User: The target is a bacterial acylphosphatase: MSETRYFRVSGTVQGVGFRVATQQTARRLSLAGWVRNRADGDVELVAAGKPRALDELTDWLHAGPAAARVTHVAVETGAPASSPDLADPFAVI

The starting binder is a nanobody: QVQLQESGGGLVQAGGSLRLSCAASGNSFDLYYMGWYRQAPGKEREFVAAIFLYGTTNYADSVKGRFTISRDNAKNTVYLQMNSLKPEDTAVYYCASGKGKYWGQGTQVTVSS

Predicted starting complex, target first:
Amino acid sequence: MSETRYFRVSGTVQGVGFRVATQQTARRLSLAGWVRNRADGDVELVAAGKPRALDELTDWLHAGPAAARVTHVAVETGAPASSPDLADPFAVI
Amino acid sequence: QVQLQESGGGLVQAGGSLRLSCAASGNSFDLYYMGWYRQAPGKEREFVAAIFLYGTTNYADSVKGRFTISRDNAKNTVYLQMNSLKPEDTAVYYCASGKGKYWGQGTQVTVSS
């Protein structure tokens, strides 16, 4: 069984290795999807796979890499309309 | 804001077990990552264990295999199961949230020989 989640991560999250660290974590968890920077300073991502792996990713996103300062994580079921196709393996875009 | 209330401390013989509880209230982001620290007399406060909302855990090397952190999200309560206790585990144990932003008052754990 597979689930898709969309995440929006706020804080000091760009320019701190967040996207690469997210890719590494998602790949370790066998999740497909993508991560990218937003113009407003947030990081956004879509991840798909086993619910337990998505839960573990959600925990990880609340911390991020050492240089990041996460202040909020919004989580939604599914992917936004017109979002990029899921990459396998998980990709930075 | 966040309120943290520890319980379960006490006196126990070496090799024994004790279970600490931390009842929490506050906003969901500040309670997402919760844990335990300890401070022995004359020493700096040190990390013991922590747990994220979905159960990802971290442990100090000195307690791995002996201590287990868990949480009951319906009760907003975090637990520390301490097994195979040693005199070196004697300390005041503090519940913490928000990576040290909020602290409880502490509960004394004393392990006798």
């Amino acid at each position: 069984m597979s689930e898709t989640r969309y995440f929006r991560v706020s804080g000091t999250v760009q320019g701190v290795g967040f996207r690469v660290a997210t890719q590494q974590t998602a790949r370790r968890l066998s999740l497909a999807g993508w991560v990218r920077n937003r113009a407003d300073g947030d990081v956004e991502l879509v991840a798909a796979g086993k619910p337990r792996a998505l839960d573990e990713l959600t925990d990880w996103l609340h911390a991020g890499p050492a240089a990041a300062r996460v202040t909020h994580v919004a989580v939604e079921t599914g992917a936004p309309a017109s979002s990029p196709d899921l990459a396998d393996p998980f990709a930075v875009i | 804001q966040v309120q943290l209330q520890e319980s379960g401390g006490g006196l126990v013989q070496a090799g024994g077990s004790l279970r600490l509880s931390c009842a929490a209230s506050g906003n969901s982001f500040d309670l997402y990552y919760m844990g335990w620290y300890r401070q022995a007399p004359g020493k700096e406060r040190e990390f013991v264990a922590a747990i994220f909302l979905y159960g990802t855990t971290n442990y100090a090397d000195s307690v791995k295999g002996r201590f287990t952190i868990s949480r009951d999200n319906a009760k907003n309560t975090v637990y520390l199961q301490m097994n195979s206790l040693k005199p070196e585990d004697t300390a005041v144990y503090y519940c913490a949230s928000g990576k040290g932003k909020y602290w409880g008052q502490g509960t004394q754990v004393t392990v006798s020989s």

Where do they meet?

Model: The site spans a target helix, carrying Asp55, Thr58, Asp59, His62 and Ala63, and a strand carrying Thr71 and His72. In the binder, numbered sequentially rather than by an antibody scheme, CDR2 residues Phe52, Tyr54, Gly55 and Thr56 gather around target Asp59. CDR1 adds Tyr32 against the helix and Phe29 reaching the strand. All structures and binding outcomes here come from computation, not measurement.

User: What do Phe29→Leu and Tyr54→Phe do together in the binder?

Model: Phe29 rests against target His62, Thr71 and His72, and Tyr54 against Asp55, Thr58 and Asp59. Predicted binding is essentially unchanged, so the starting design remains the reference, the best so far, on which each variant is built and judged. Leu29 touches only target His72, while Phe54 keeps the tyrosine's contacts, suggesting that the hydroxyl is dispensable.

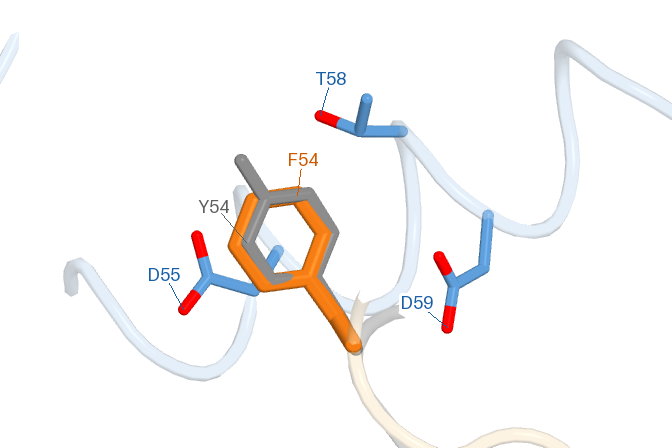
Tyr54→Phe beside target Asp55, Thr58 and Asp59, with the old side chain gray, the new one orange and target residues blue. These views use one predicted model apiece and draw its polar contacts as dashes; some don't hold up in repeat predictions, and the text doesn't count them.

User: What about Leu53→Val with Lys99→Arg?

Model: Leu53 only grazes target Asp59, and Lys99, in CDR3, grazes Ala63. Predicted binding is greatly reduced, and the variant cannot be placed reliably. Such light contacts do not explain the loss, and neither substitution can be singled out.

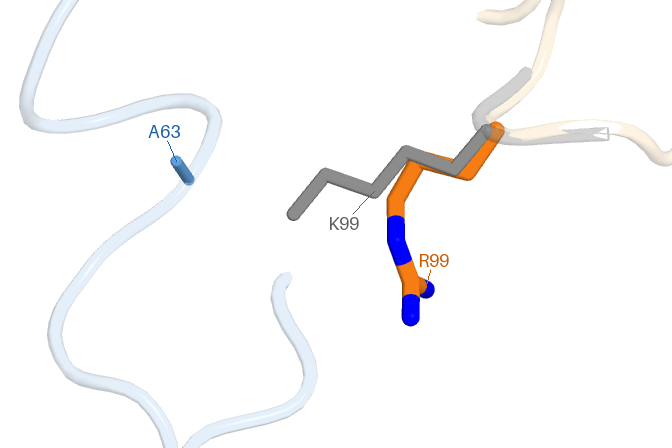
Lys99→Arg near target Ala63, with the variant overlaid on the reference pose.

User: And Phe52→Tyr with Tyr54→Leu?

Model: Phe52 lies against target Asp59, His62 and Ala63, while Tyr54 covers the preceding stretch of helix. The pair is predicted to destabilize the complex severely, leaving no trustworthy arrangement. The added hydroxyl may crowd the helix, or leucine may be a poor replacement for a flat ring.

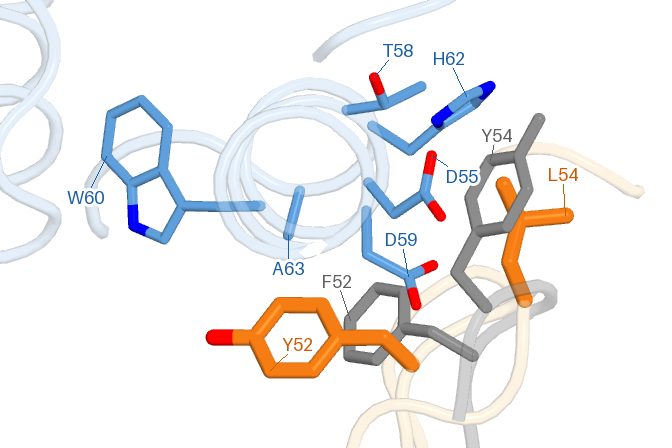
Phe52→Tyr and Tyr54→Leu with target Asp55, Thr58, Asp59, Trp60, His62 and Ala63.

User: What does Leu53→Ser do alone?

Model: Leu53 has just that marginal contact with target Asp59. With serine, predicted binding is reduced and the binder's placement becomes uncertain. A bulky hydrophobic residue might support the shape of CDR2, though the contacts cannot show this.

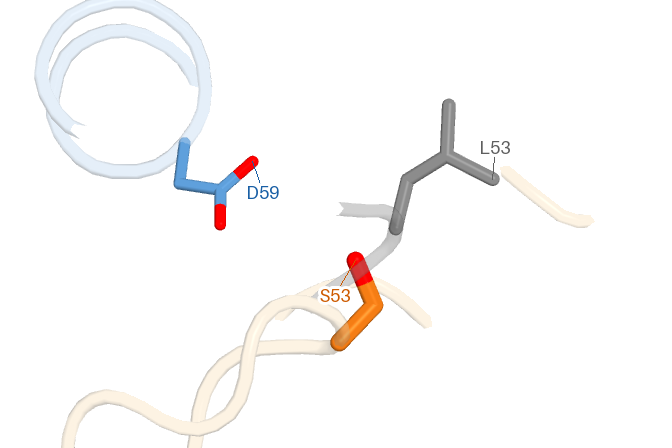
Leu53→Ser next to target Asp59.

User: How does Phe52→Arg fare?

Model: This removes the ring lying on target Asp59, His62 and Ala63. Predicted binding falls sharply, with no dependable model of the new contacts. Although arginine could pair with aspartate, this spot probably needs a nonpolar face more than a charge.

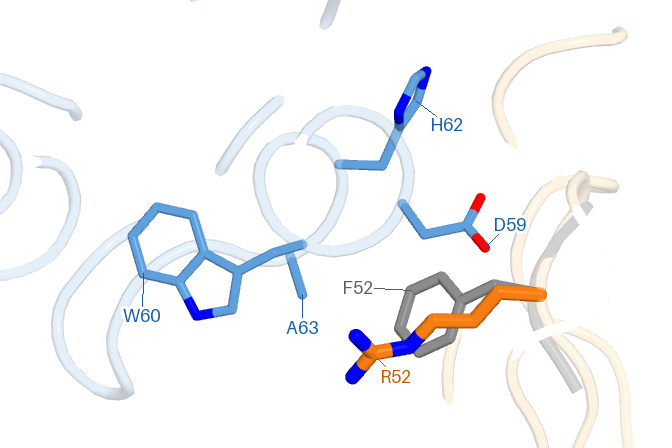
Phe52→Arg among target Asp59, Trp60, His62 and Ala63.

User: What about Phe29→Val with Tyr32→Ile?

Model: Phe29 bridges the target's helix and strand, while Tyr32 contacts target Asp59 and His62 and hydrogen-bonds to the former. Strong destabilization is predicted, and the binding geometry is unresolved. Both replacements are shorter and isoleucine's side chain cannot hydrogen-bond, so either could be responsible.

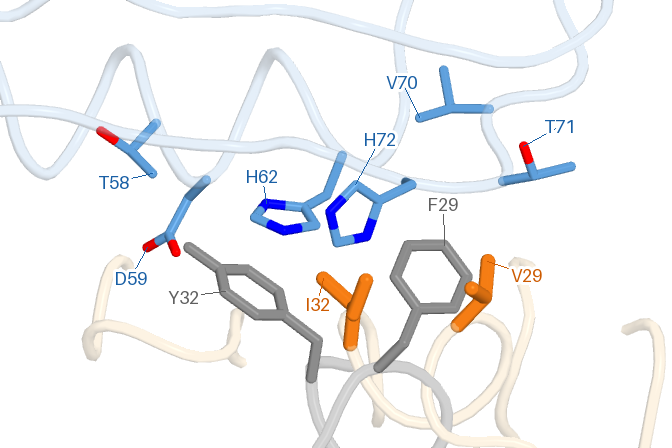
Phe29→Val and Tyr32→Ile with target Thr58, Asp59, His62, Val70, Thr71 and His72.

User: And Thr56→Phe?

Model: Thr56 hydrogen-bonds to target Asp59 through both backbone and side chain. Predicted binding is much reduced, and no reliable fit emerges. A large, rigid, nonpolar ring plausibly sits badly beside that carboxylate.

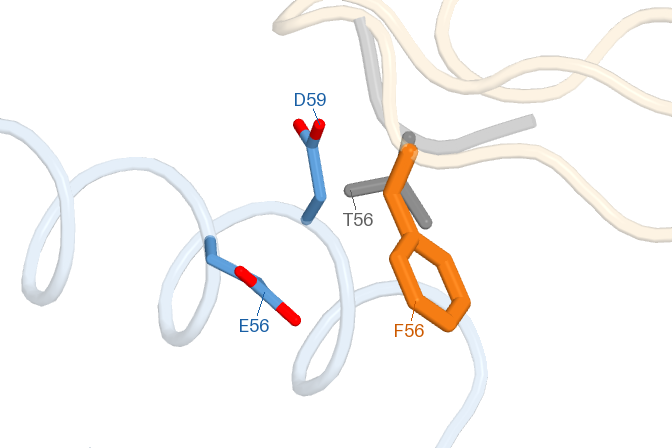
Thr56→Phe near target Glu56 and Asp59.

User: What happens with Tyr32→Leu?

Model: Tyr32 leans on target His62 and hydrogen-bonds to Asp59. This substitution alone is predicted to destabilize the complex greatly. The new contacts are uncertain, but leucine offers neither a ring nor a polar group, and one or both probably matter here.

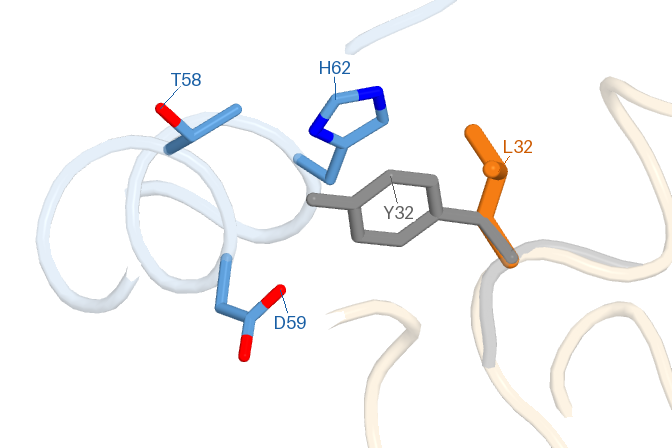
Tyr32→Leu overlaid on the reference pose, with target Thr58, Asp59 and His62.

User: How about Tyr54→Arg?

Model: Tyr54 lies across target Asp55, Thr58 and Asp59, with its backbone hydrogen-bonded to Asp59. Predicted binding drops steeply, and the binder finds no convincing position. Opposite charge apparently cannot replace the ring's packing, even near these aspartates.

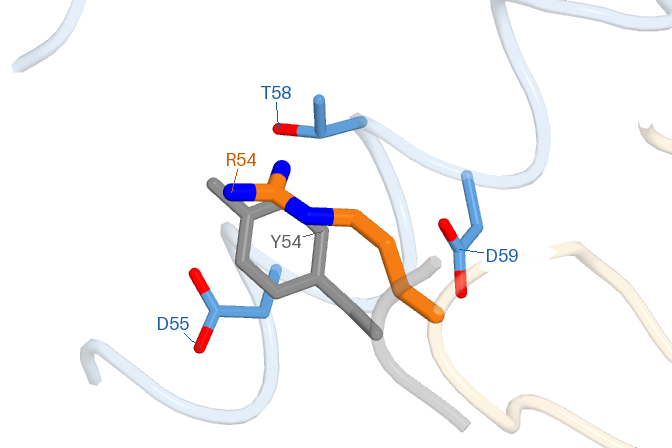
Tyr54→Arg beside target Asp55, Thr58 and Asp59.

User: And Tyr54→Gly?

Model: This strips the side chain from the same patch of helix. Predicted binding is reduced, though less than with arginine, and the geometry is again uncertain. Lost packing may explain both results, with arginine perhaps adding an awkward fit.

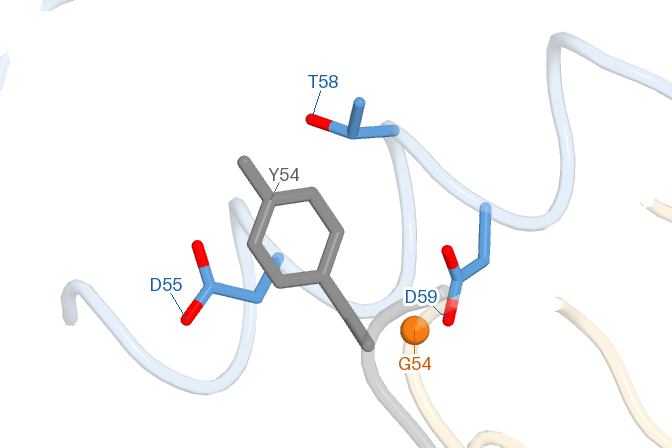
Tyr54→Gly beside target Asp55, Thr58 and Asp59.

User: What does Thr56→Arg do?

Model: Thr56 holds target Asp59 with its hydroxyl and its backbone. Predicted binding is improved, and this variant becomes the reference. Arg56 loses the side-chain hydrogen bond, keeps the backbone one, and lies against target Asp59 and Trp60. A flexible, positive side chain probably suits this acidic area better than phenylalanine does, although no salt bridge is modelled.

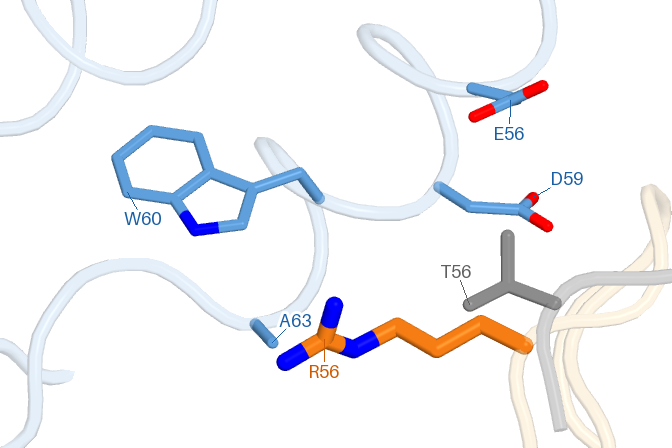
Thr56→Arg with target Glu56, Asp59, Trp60 and Ala63.

User: With Arg56 in place, what about Tyr32→His and Leu53→Phe?

Model: In this reference, Tyr32 hydrogen-bonds to the side chain and backbone of target Asp59 and touches His62, while Leu53 skims Asp59. The pair is predicted to stabilize the complex, and both substitutions are carried forward. His32 hydrogen-bonds to target Asp59 and His62, whereas Phe53 remains peripheral. A polar ring linking those residues is a plausible reason, but the two contributions cannot be separated.

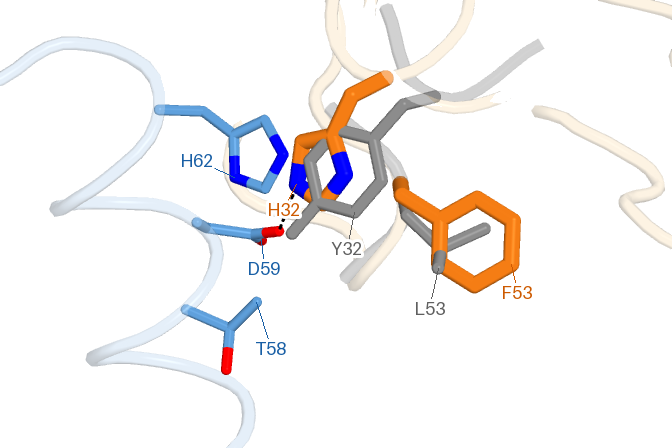
Tyr32→His and Leu53→Phe with target Thr58, Asp59 and His62.

User: How do Phe52→Asp and Tyr54→Arg fare together?

Model: The two rings cover the target helix from Asp55 to Ala63. Predicted binding is far weaker, with no credible docking arrangement. Arg54 is already unfavorable alone in the starting design, and Asp52 may add repulsion from target Asp59.

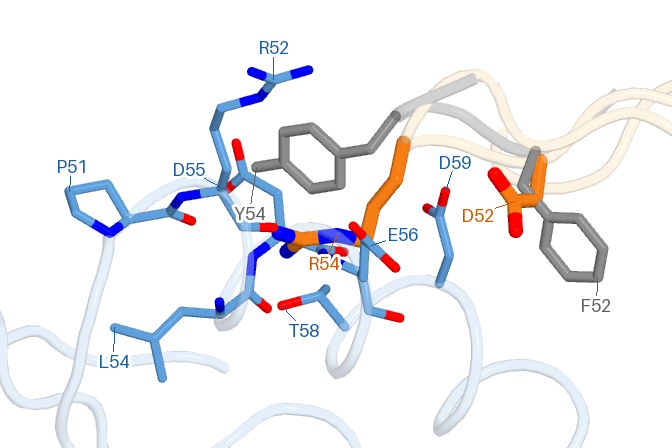
Phe52→Asp and Tyr54→Arg overlaid on the reference pose, with target residues including Asp55, Glu56, Thr58 and Asp59.

User: What about Phe29→Asn?

Model: Phe29 now contacts target His62 and the strand from Val70 to Val73. Predicted binding is greatly improved, making this the new reference. Asn29 keeps the contact with target His72 and hydrogen-bonds to the backbone of Val73. An amide can satisfy a strand's exposed backbone groups, which seems to be worth more here than broad nonpolar contact.

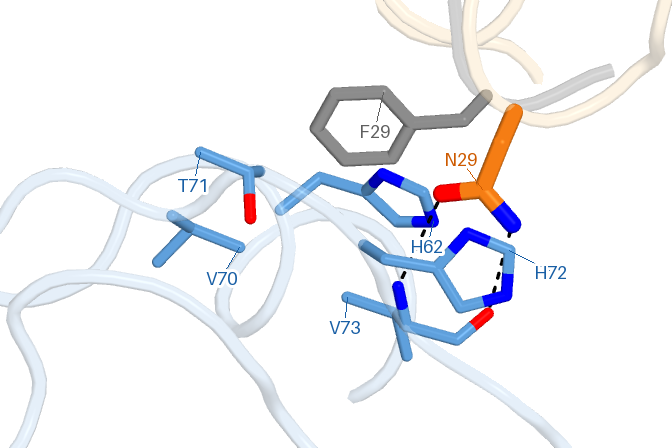
Phe29→Asn with target His62, Val70, Thr71, His72 and Val73.

User: And Asn29→Leu with Phe53→Val?

Model: Asn29 touches target His72 and bonds to the Val73 backbone, while Phe53 brushes Asp59. The variant shows a large reduction in predicted binding. Leu29 still meets target His72 but loses the hydrogen bond, and Val53 stays marginal. That fits a role for the amide, though valine may contribute, since it also appears in an earlier unfavorable pair.

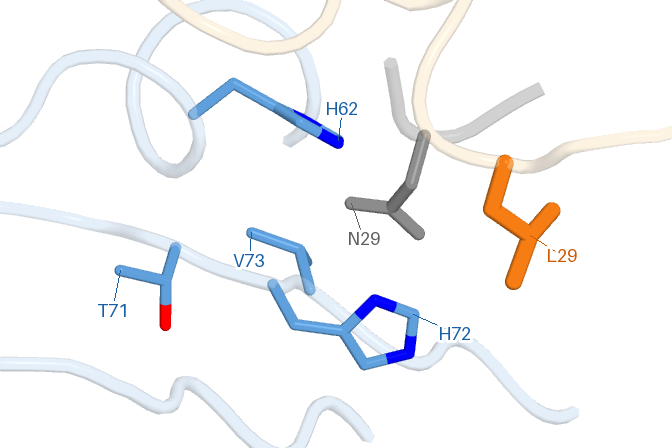
Asn29→Leu with target His62, Thr71, His72 and Val73.

User: What do Phe52→Leu and Arg56→Lys do?

Model: Phe52 covers target Asp59, His62 and Ala63, and Arg56 now contacts just Asp59. Together the substitutions are predicted to destabilize the complex strongly, so the reference stands. Lys56 keeps arginine's contacts, but Leu52 reaches only target Asp59. Elsewhere, binder Lys99 loses its hydrogen bonds to the backbone of target His62 and Val70. Losing the ring may shift how the binder sits, though an effect of Lys56 cannot be excluded.

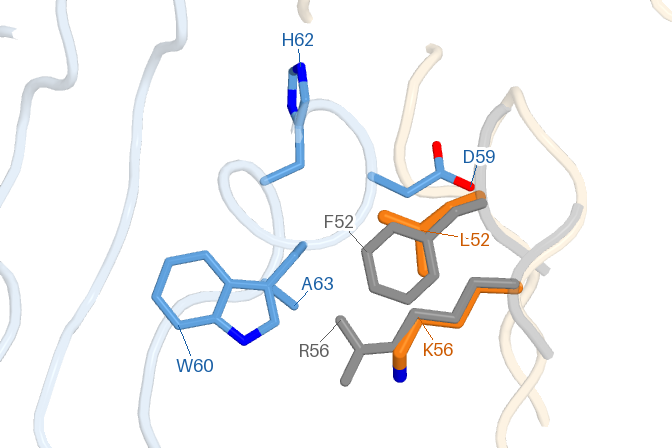
Phe52→Leu and Arg56→Lys with target Asp59, Trp60, His62 and Ala63.

User: Which design comes out best overall?

Model: The one carrying Phe29→Asn, Tyr32→His, Leu53→Phe and Thr56→Arg. Its predicted binding is greatly improved over the start, and its interface is modelled with confidence.

Its sequence is: QVQLQESGGGLVQAGGSLRLSCAASGNSNDLHYMGWYRQAPGKEREFVAAIFFYGRTNYADSVKGRFTISRDNAKNTVYLQMNSLKPEDTAVYYCASGKGKYWGQGTQVTVSS

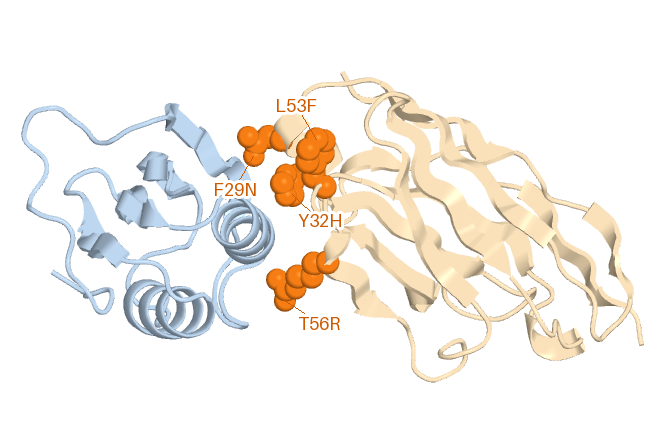
The whole final complex, with the target pale blue, the binder pale orange and side chains that differ from the start as orange spheres.

User: What does this target want from a binder?

Model: The predictions favor an interface centered on target Asp59, held by the backbone of binder residues 54 to 56, with aromatic rings against the surrounding helix. That means phenylalanine at binder position 52 and tyrosine, or probably phenylalanine, at 54. Position 32 does best with a ring that can hydrogen-bond, and 56 with arginine. Position 53 seems to prefer a large hydrophobic residue despite making little contact.

The predictions also favor polar side chains that reach the target's backbone: binder Asn29 to Val73, and binder Lys99 to His62 and Val70. They argue against trading the rings at 52 or 54 for charges, shrinking 53 or 54, putting an aliphatic residue at 32 or phenylalanine at 56, and returning 29 to a nonpolar side chain.